The target was a type II toxin-antitoxin system RelE family toxin from Micrococcales.

Target sequence: MSDTPSEDRAGDPGAWNVEVTGPALSWFRQLPEKAAAAIVEFVTGPLADNPRRLSKPLTNELLGLRTARRGDYRVLFTLDPEQHVLYVHRIEHRSSVYKAR

Starting nanobody, numbered sequentially along the chain: ELQLVESGGGLVQAGGSLTVSCAASGRLSDILKYGWSRQAPGKERELVAGILLSDRTSYADSVKGRFTISRDNAKNTLYLQMNSLKPEDTAMYYCAAGYLRIGSPSRLSGYDYWGQGTQVTVSG

Predicted starting complex, target first:
Amino acid sequence: MSDTPSEDRAGDPGAWNVEVTGPALSWFRQLPEKAAAAIVEFVTGPLADNPRRLSKPLTNELLGLRTARRGDYRVLFTLDPEQHVLYVHRIEHRSSVYKAR
Amino acid sequence: ELQLVESGGGLVQAGGSLTVSCAASGRLSDILKYGWSRQAPGKERELVAGILLSDRTSYADSVKGRFTISRDNAKNTLYLQMNSLKPEDTAMYYCAAGYLRIGSPSRLSGYDYWGQGTQVTVSG
């Protein structure tokens, strides 16, 4: 994947713009730096390129919320097709999933 | 509050090298990317280099191969090493940081904090 600034994802109309919500920043602050860096790489790369393919809808009552796995973490996000934005809401460690809502 | 303070600017002859630095202080845990922009007299500001928290870098075509962005997490310092400098590189250089928009298609959008700038002047 090219990371050239002047051609930032040019010619790739499916790539999504990534925004981190306020609550998600709180989760980033709590991550080890290597984990946070890995999540940033994942959400700005593979996930942004094909978010629906690399994720699944959350099956309980939260409309529009999707989850994607990266290592020991899962990323909870929504998509806004009108703005072409992927909103990261939450980053959870897989083994601490007793609260999944 | 996050503060970004640039330093290291100055006068250098064409073909020379210079490194500018940006000291970051305050609330740093929110920052997901850093960058350098520049603005020459009479020109619009342009982003010349960016670095994500993942250490993935990007460069404008006008500086690719000549400039290198890097950061030192222990010192909370961002660097721009500029080699093979040209008179066209003369500009005020600004450090930038962002936290909410990390996949923006625009190089300038997505940076929330800016420093005051440091002047780089390339003569000859």

All structures and outcomes described here came from computation, and none was measured in an experiment.

## Mutant 1

Glutamine in place of the nanobody's Ser29, isoleucine in place of Arg56 and serine in place of Gly103 were predicted to be strongly deleterious against the starting design, the first reference. Ser29 had rested against target Arg29, Arg56 had formed a salt bridge with target Glu41, and Gly103 had shared a backbone hydrogen bond with target Val18. The mutant could not be placed reliably, perhaps partly because isoleucine cannot pair with a carboxylate.

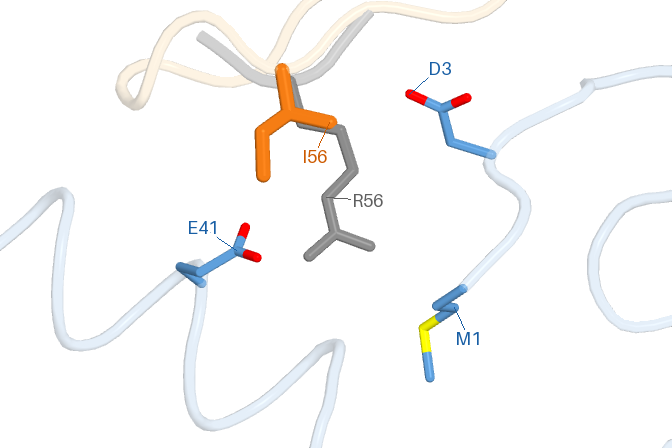
Isoleucine (orange) in place of Arg56 (gray), overlaid on the reference pose, with target Met1, Asp3 and Glu41 (blue). Here and below, any dashes link polar atoms that lie close in one sampled model; some don't hold up in repeat predictions, and the text doesn't count them.

## Mutant 2

With isoleucine in place of Leu32, asparagine in place of Leu53 and proline in place of Ser58, predicted affinity was far lower. Leu32 had contacted target Val20, Leu25 and Phe28, Leu53 had covered target Ala36, Ala37 and Val40, and Ser58 had only grazed the toxin. No convincing complex emerged. A polar amide probably suited the nonpolar helical patch beneath position 53 poorly.

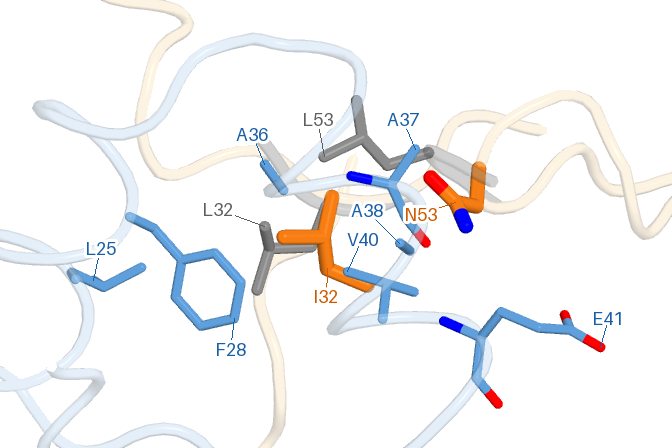
Asparagine in place of Leu53 and isoleucine in place of Leu32, on the reference pose near target Leu25, Phe28, Ala37 and Val40.

## Mutant 3

Methionine in place of Ile102 and serine in place of Arg107 were predicted to be beneficial, and this mutant became the reference. Ile102 had hydrogen-bonded to the backbone of target Val18 and lain against target Val18, Val20, Val40 and Thr44. In a shifted pose, Met102 made a backbone hydrogen bond to target Glu19 and contacted target Glu19, Val85 and Tyr87, a surface its flexible side chain may have fitted well. Position 107 had no stable partner before or after.

Elsewhere, binder Ser54 gained contact with target Val40, and Leu100 with target Val20. Arg101 stopped packing against target Glu19, and Gly103 lost its bond to target Val18.

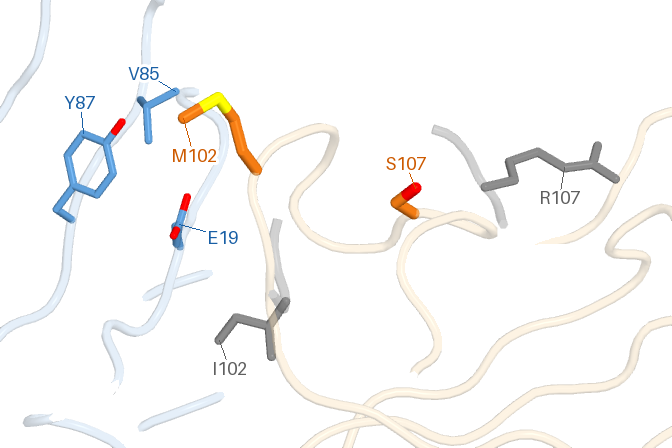
Methionine in place of Ile102 and serine in place of Arg107, in the new pose with target Glu19, Val85 and Tyr87.

## Mutant 4

Lysine in place of Arg56 and asparagine in place of Leu100 lowered predicted affinity sharply, leaving no dependable binding mode. Lysine could in principle have kept the salt bridge to target Glu41. Leu100 had met target Val20 through both a backbone hydrogen bond and nonpolar packing, and asparagine seemed ill suited to the latter role.

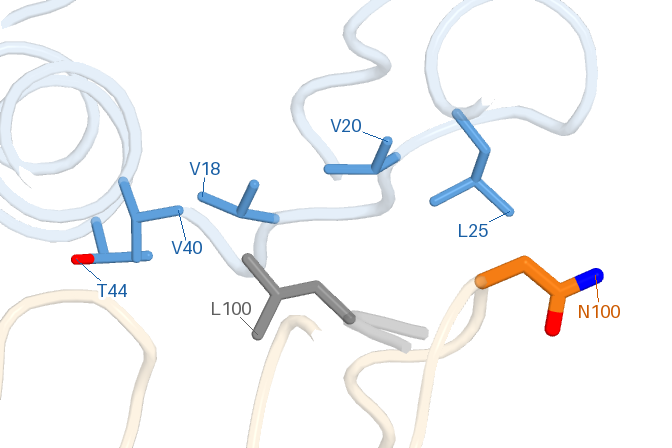
Asparagine in place of Leu100, on the reference pose near target Val18, Val20 and Val40.

## Mutant 5

Asparagine in place of Arg56, tyrosine in place of Met102 and isoleucine in place of Ser104 were predicted to be highly deleterious. The mutant's placement was uncertain. Asparagine removed the charge facing target Glu41, and a rigid ring may have fitted poorly where methionine had met target Glu19, Val85 and Tyr87. Ser104 had merely brushed target Asn17.

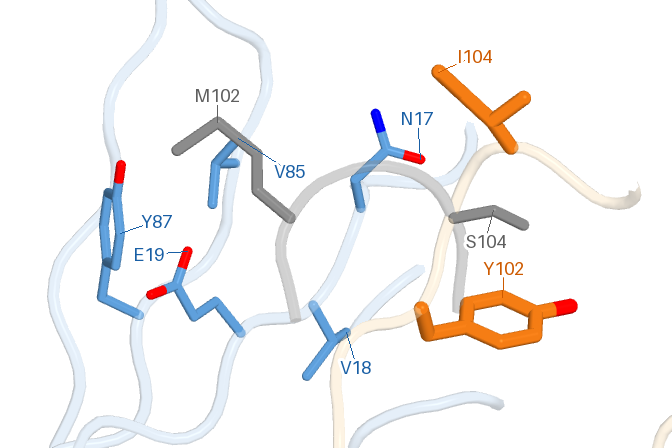
Tyrosine in place of Met102 and isoleucine in place of Ser104, on the reference pose near target Asn17, Glu19, Val85 and Tyr87.

## Mutant 6

With alanine in place of Met102 and glycine in place of both Ser104 and Pro105, predicted affinity was higher, and all three substitutions entered the reference. The pose shifted. Ala102 kept the backbone hydrogen bond to target Glu19 and the contact with target Val85, but no longer packed against target Tyr87. The glycines gave up only marginal contacts with target Asn17. A more flexible CDR3 may have settled more easily, although no substitution was tested alone.

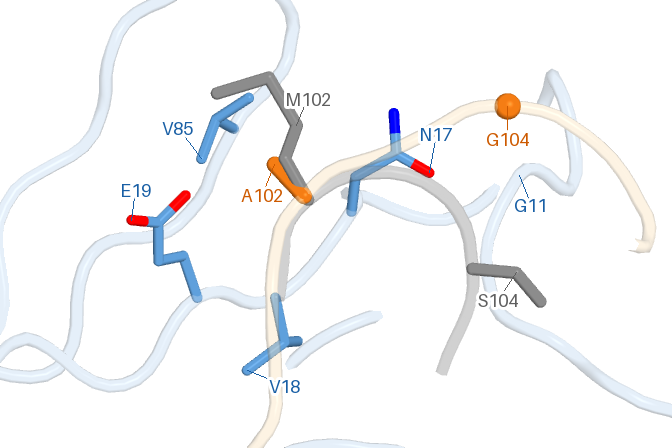
Alanine in place of Met102 and glycine in place of Ser104, in the new pose with target Asn17, Glu19 and Val85.

## Mutant 7

Tryptophan in place of both Ser29 and Arg101 gave a much lower predicted affinity. Ser29 had sat against target Arg29, while Arg101 had only skimmed target Val18 and Glu19. No trustworthy pose was found, so crowding by the large indole rings remained a conjecture.

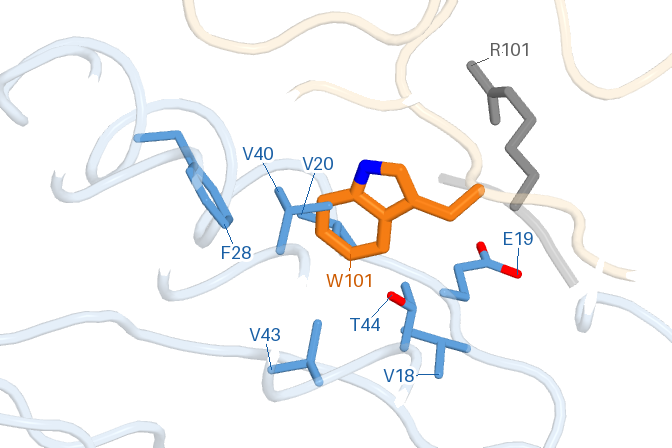
Tryptophan in place of Arg101, on the reference pose near target Val18, Glu19 and Val20.

## Mutant 8

Methionine in place of Leu53 and asparagine in place of Ala102 were predicted to be strongly deleterious. Met53 still covered target Ala36, Ala37 and Val40 but lost leucine's contact with target Glu33. Asn102 scarcely reached target Glu19, forfeiting the hydrogen bond and the packing against target Val85. As the pose moved, binder Leu32 gained contact with target Leu25, but framework Arg71 lost its salt bridge to target Glu33. The losses apparently outweighed the gain.

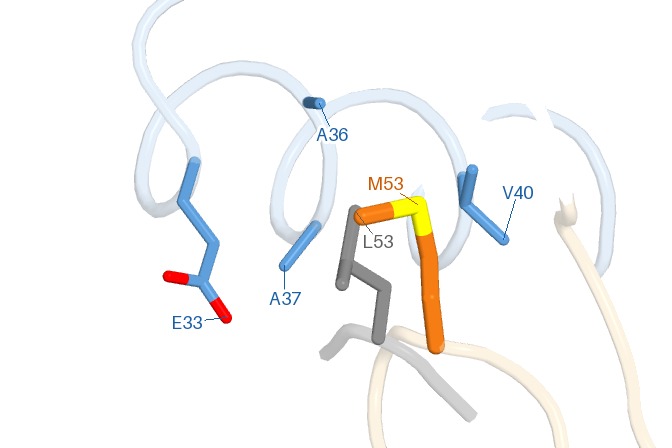
Methionine in place of Leu53, with target Glu33, Ala36, Ala37 and Val40.

## Mutant 9

Glutamate in place of Ser29 and leucine in place of Ser58 reduced predicted affinity greatly. The pose shifted, with Glu29 still lying against target Arg29 but forming no salt bridge, despite their opposite charges. Leu58 lost serine's faint contacts with target Pro5 and Ser6. These small changes did not explain so large a decline.

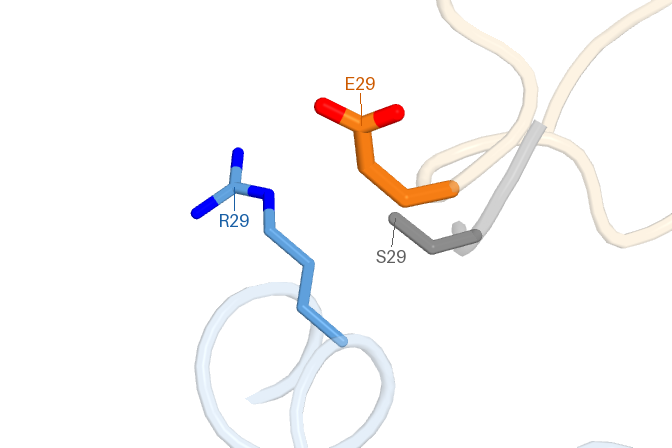
Glutamate in place of binder Ser29, with target Arg29.

## Mutant 10

Asparagine in place of Arg56, paired with alanine in place of Thr57, was predicted to be severely deleterious, and no reliable complex resulted. In this reference, Arg56 had formed a salt bridge with target Glu41 and hydrogen bonds with the backbone and side chain of target Thr44, despite the nearby positive charge of target Arg9. Thr57 had no persistent contact, so losing the long, charged arginine was the likelier cause.

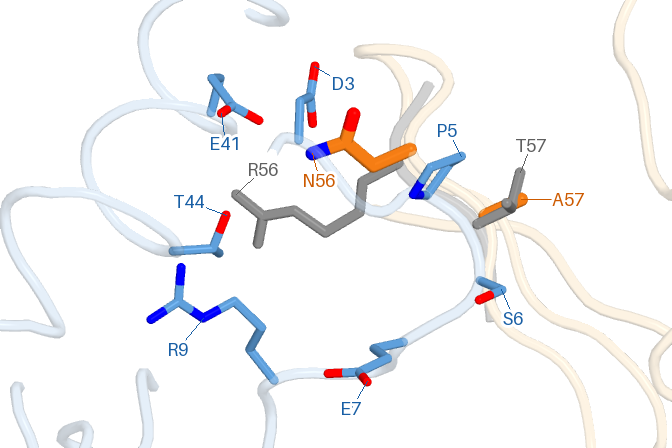
Asparagine in place of Arg56 and alanine in place of Thr57, on the reference pose near target Arg9, Glu41 and Thr44.

## Mutant 11

For isoleucine in place of Arg56 and proline in place of Gly104, predicted affinity was far lower. The nanobody adopted a different pose, with Ile56 against target Tyr87 and without arginine's polar links to target Glu41 and Thr44. Position 104 remained without a stable partner, though proline may have restricted the loop.

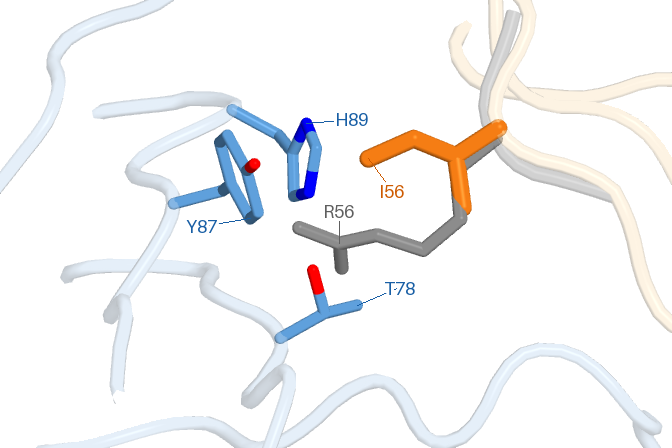
Isoleucine in place of Arg56, in the new pose with target Thr78, Tyr87 and His89.

## Mutant 12

Arginine in place of Ser58 and phenylalanine in place of Tyr99 were predicted to be highly deleterious, leaving the binding mode unresolved. Ser58 had lightly touched target Pro5 and Ser6, and Tyr99 had leaned on target Leu25. Since phenylalanine retains the aromatic ring, these contacts offered no clear explanation.

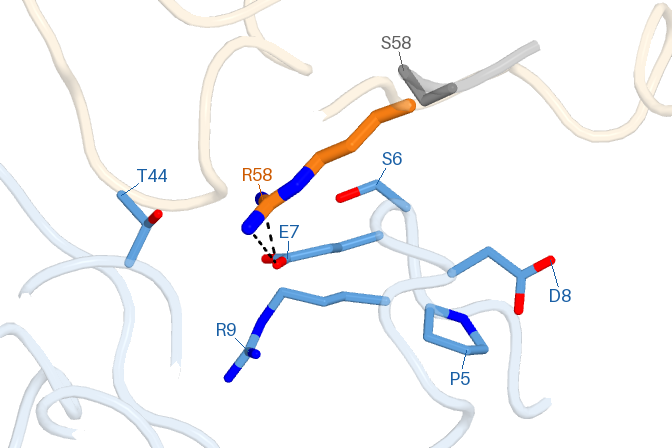
Arginine in place of Ser58, with target Pro5, Ser6 and Arg9.

## Mutant 13

Phenylalanine in place of Leu32 and aspartate in place of Gly103 brought a steep fall in predicted affinity, with no credible pose. Leu32 had nestled among target Val20, Phe28 and Val40, where a ring may have been too bulky. Gly103 had only grazed target Asn17, but aspartate added charge and reduced backbone freedom.

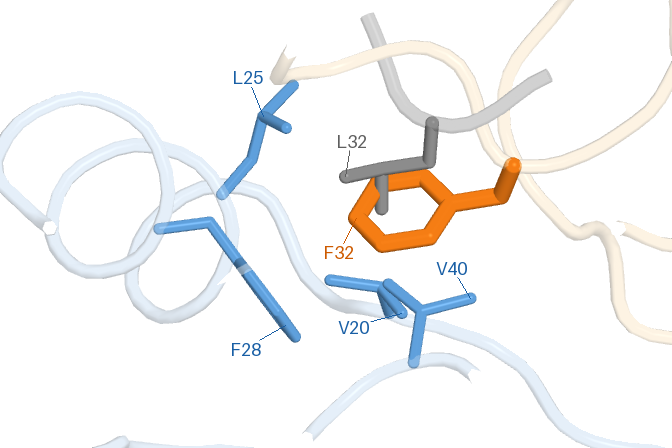
Phenylalanine in place of Leu32, with target Val20, Leu25, Phe28 and Val40.

## Mutant 14

Glutamine in place of Tyr59 and valine in place of Leu100 were predicted to be strongly deleterious. The nanobody could not be positioned with confidence. Tyr59 had made no lasting contact, whereas Leu100 had both hydrogen-bonded to and packed against target Val20. The shorter, β-branched valine may have been unable to do both.

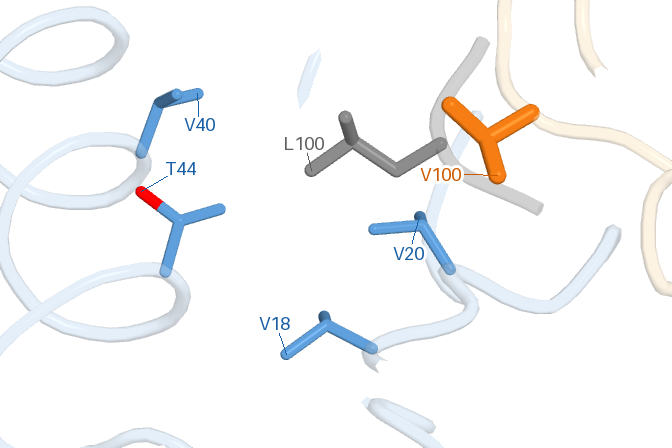
Valine in place of Leu100, on the reference pose near target Val18, Val20, Val40 and Thr44.

## Mutant 15

With isoleucine in place of Gly104 and proline in place of Gly105, predicted affinity was much lower. Neither position engaged the toxin steadily before or after, yet the pose shifted. Stiffening of CDR3 was a plausible indirect cause, consistent with mutant 6.

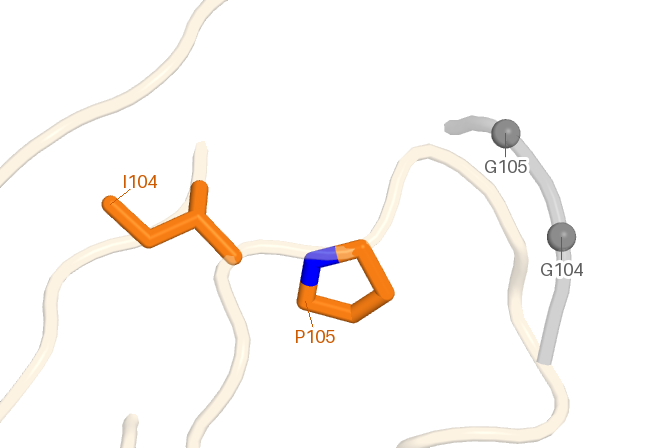
Isoleucine in place of Gly104 and proline in place of Gly105, in the new pose with no target residue near enough to draw.

## Mutant 16

Asparagine in place of Arg56 and phenylalanine in place of Ala102 were predicted to be severely deleterious, and no well-defined complex formed in the model. Asparagine probably could not reproduce arginine's bonds to target Glu41 and Thr44. Phenylalanine may also have crowded the site where alanine had met target Glu19 and Val85.

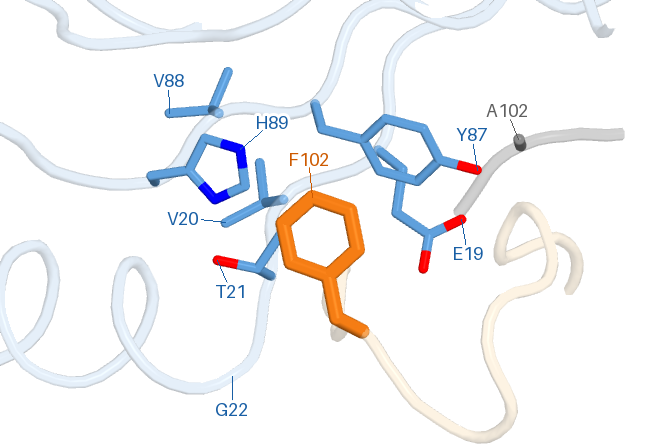
Phenylalanine in place of Ala102, on the reference pose near target Glu19, Tyr87 and His89.

## Mutant 17

Glycine in place of Asp55 and arginine in place of Ser106 were predicted to be beneficial, and both were kept. Neither position had a stable contact before or after, so direct interactions did not explain the gain. Both substitutions made the nanobody more positive, which may have suited the toxin's acidic residues at longer range.

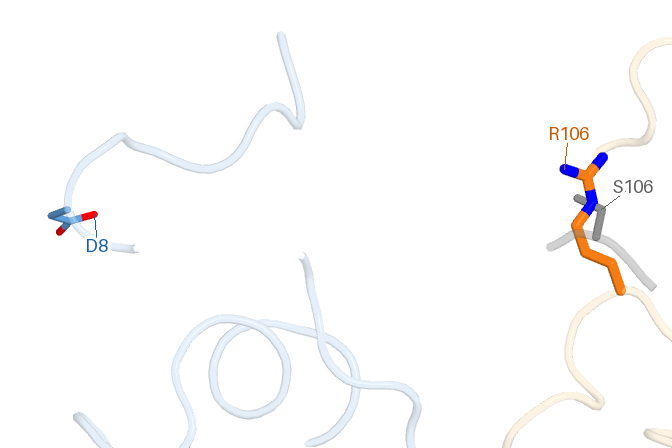
Arginine in place of Ser106, with target Asp8.

## What the predictions favored

Mutant 17 ranked best, with a predicted affinity far higher than that of the starting design. It differed from the start by Gly55, Ala102, Gly104, Gly105, Arg106 and Ser107, and its interface was modelled with confidence.

Final sequence: ELQLVESGGGLVQAGGSLTVSCAASGRLSDILKYGWSRQAPGKERELVAGILLSGRTSYADSVKGRFTISRDNAKNTLYLQMNSLKPEDTAMYYCAAGYLRAGGGRSLSGYDYWGQGTQVTVSG

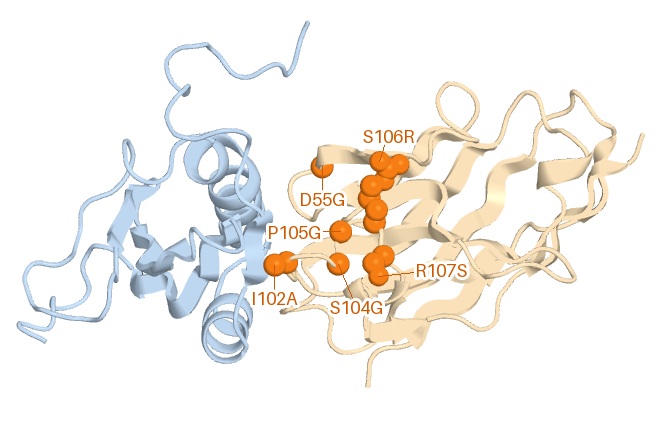
The final complex, with the target pale blue, the nanobody pale orange and side chains that differ from the start as orange spheres.

The predictions favored a nonpolar core: binder Leu32 against target Val20 and Phe28, Tyr99 against target Leu25, and Leu52 and Leu53, flanked by Ser54, along the target helix bearing Ala36, Ala37, Val40 and Thr44. In CDR3, Leu100 and the small Ala102 made backbone hydrogen bonds to target Val20 and Glu19 while packing against target Val20 and Val85. Salt bridges joined binder Asp30 to target Arg29 and binder Arg71 to target Glu33.

They also favored serine at binder positions 29 and 58, glycine at 103 to 105, and arginine at 56. Every mutant lacking Arg56 fared far worse, although it was not among the final model's main contacts. Because substitutions always came in groups, the features to avoid remained inferences: replacing the leucines at 32, 53 or 100, even conservatively, placing an aromatic or amide side chain at 102, and stiffening the glycine stretch of CDR3.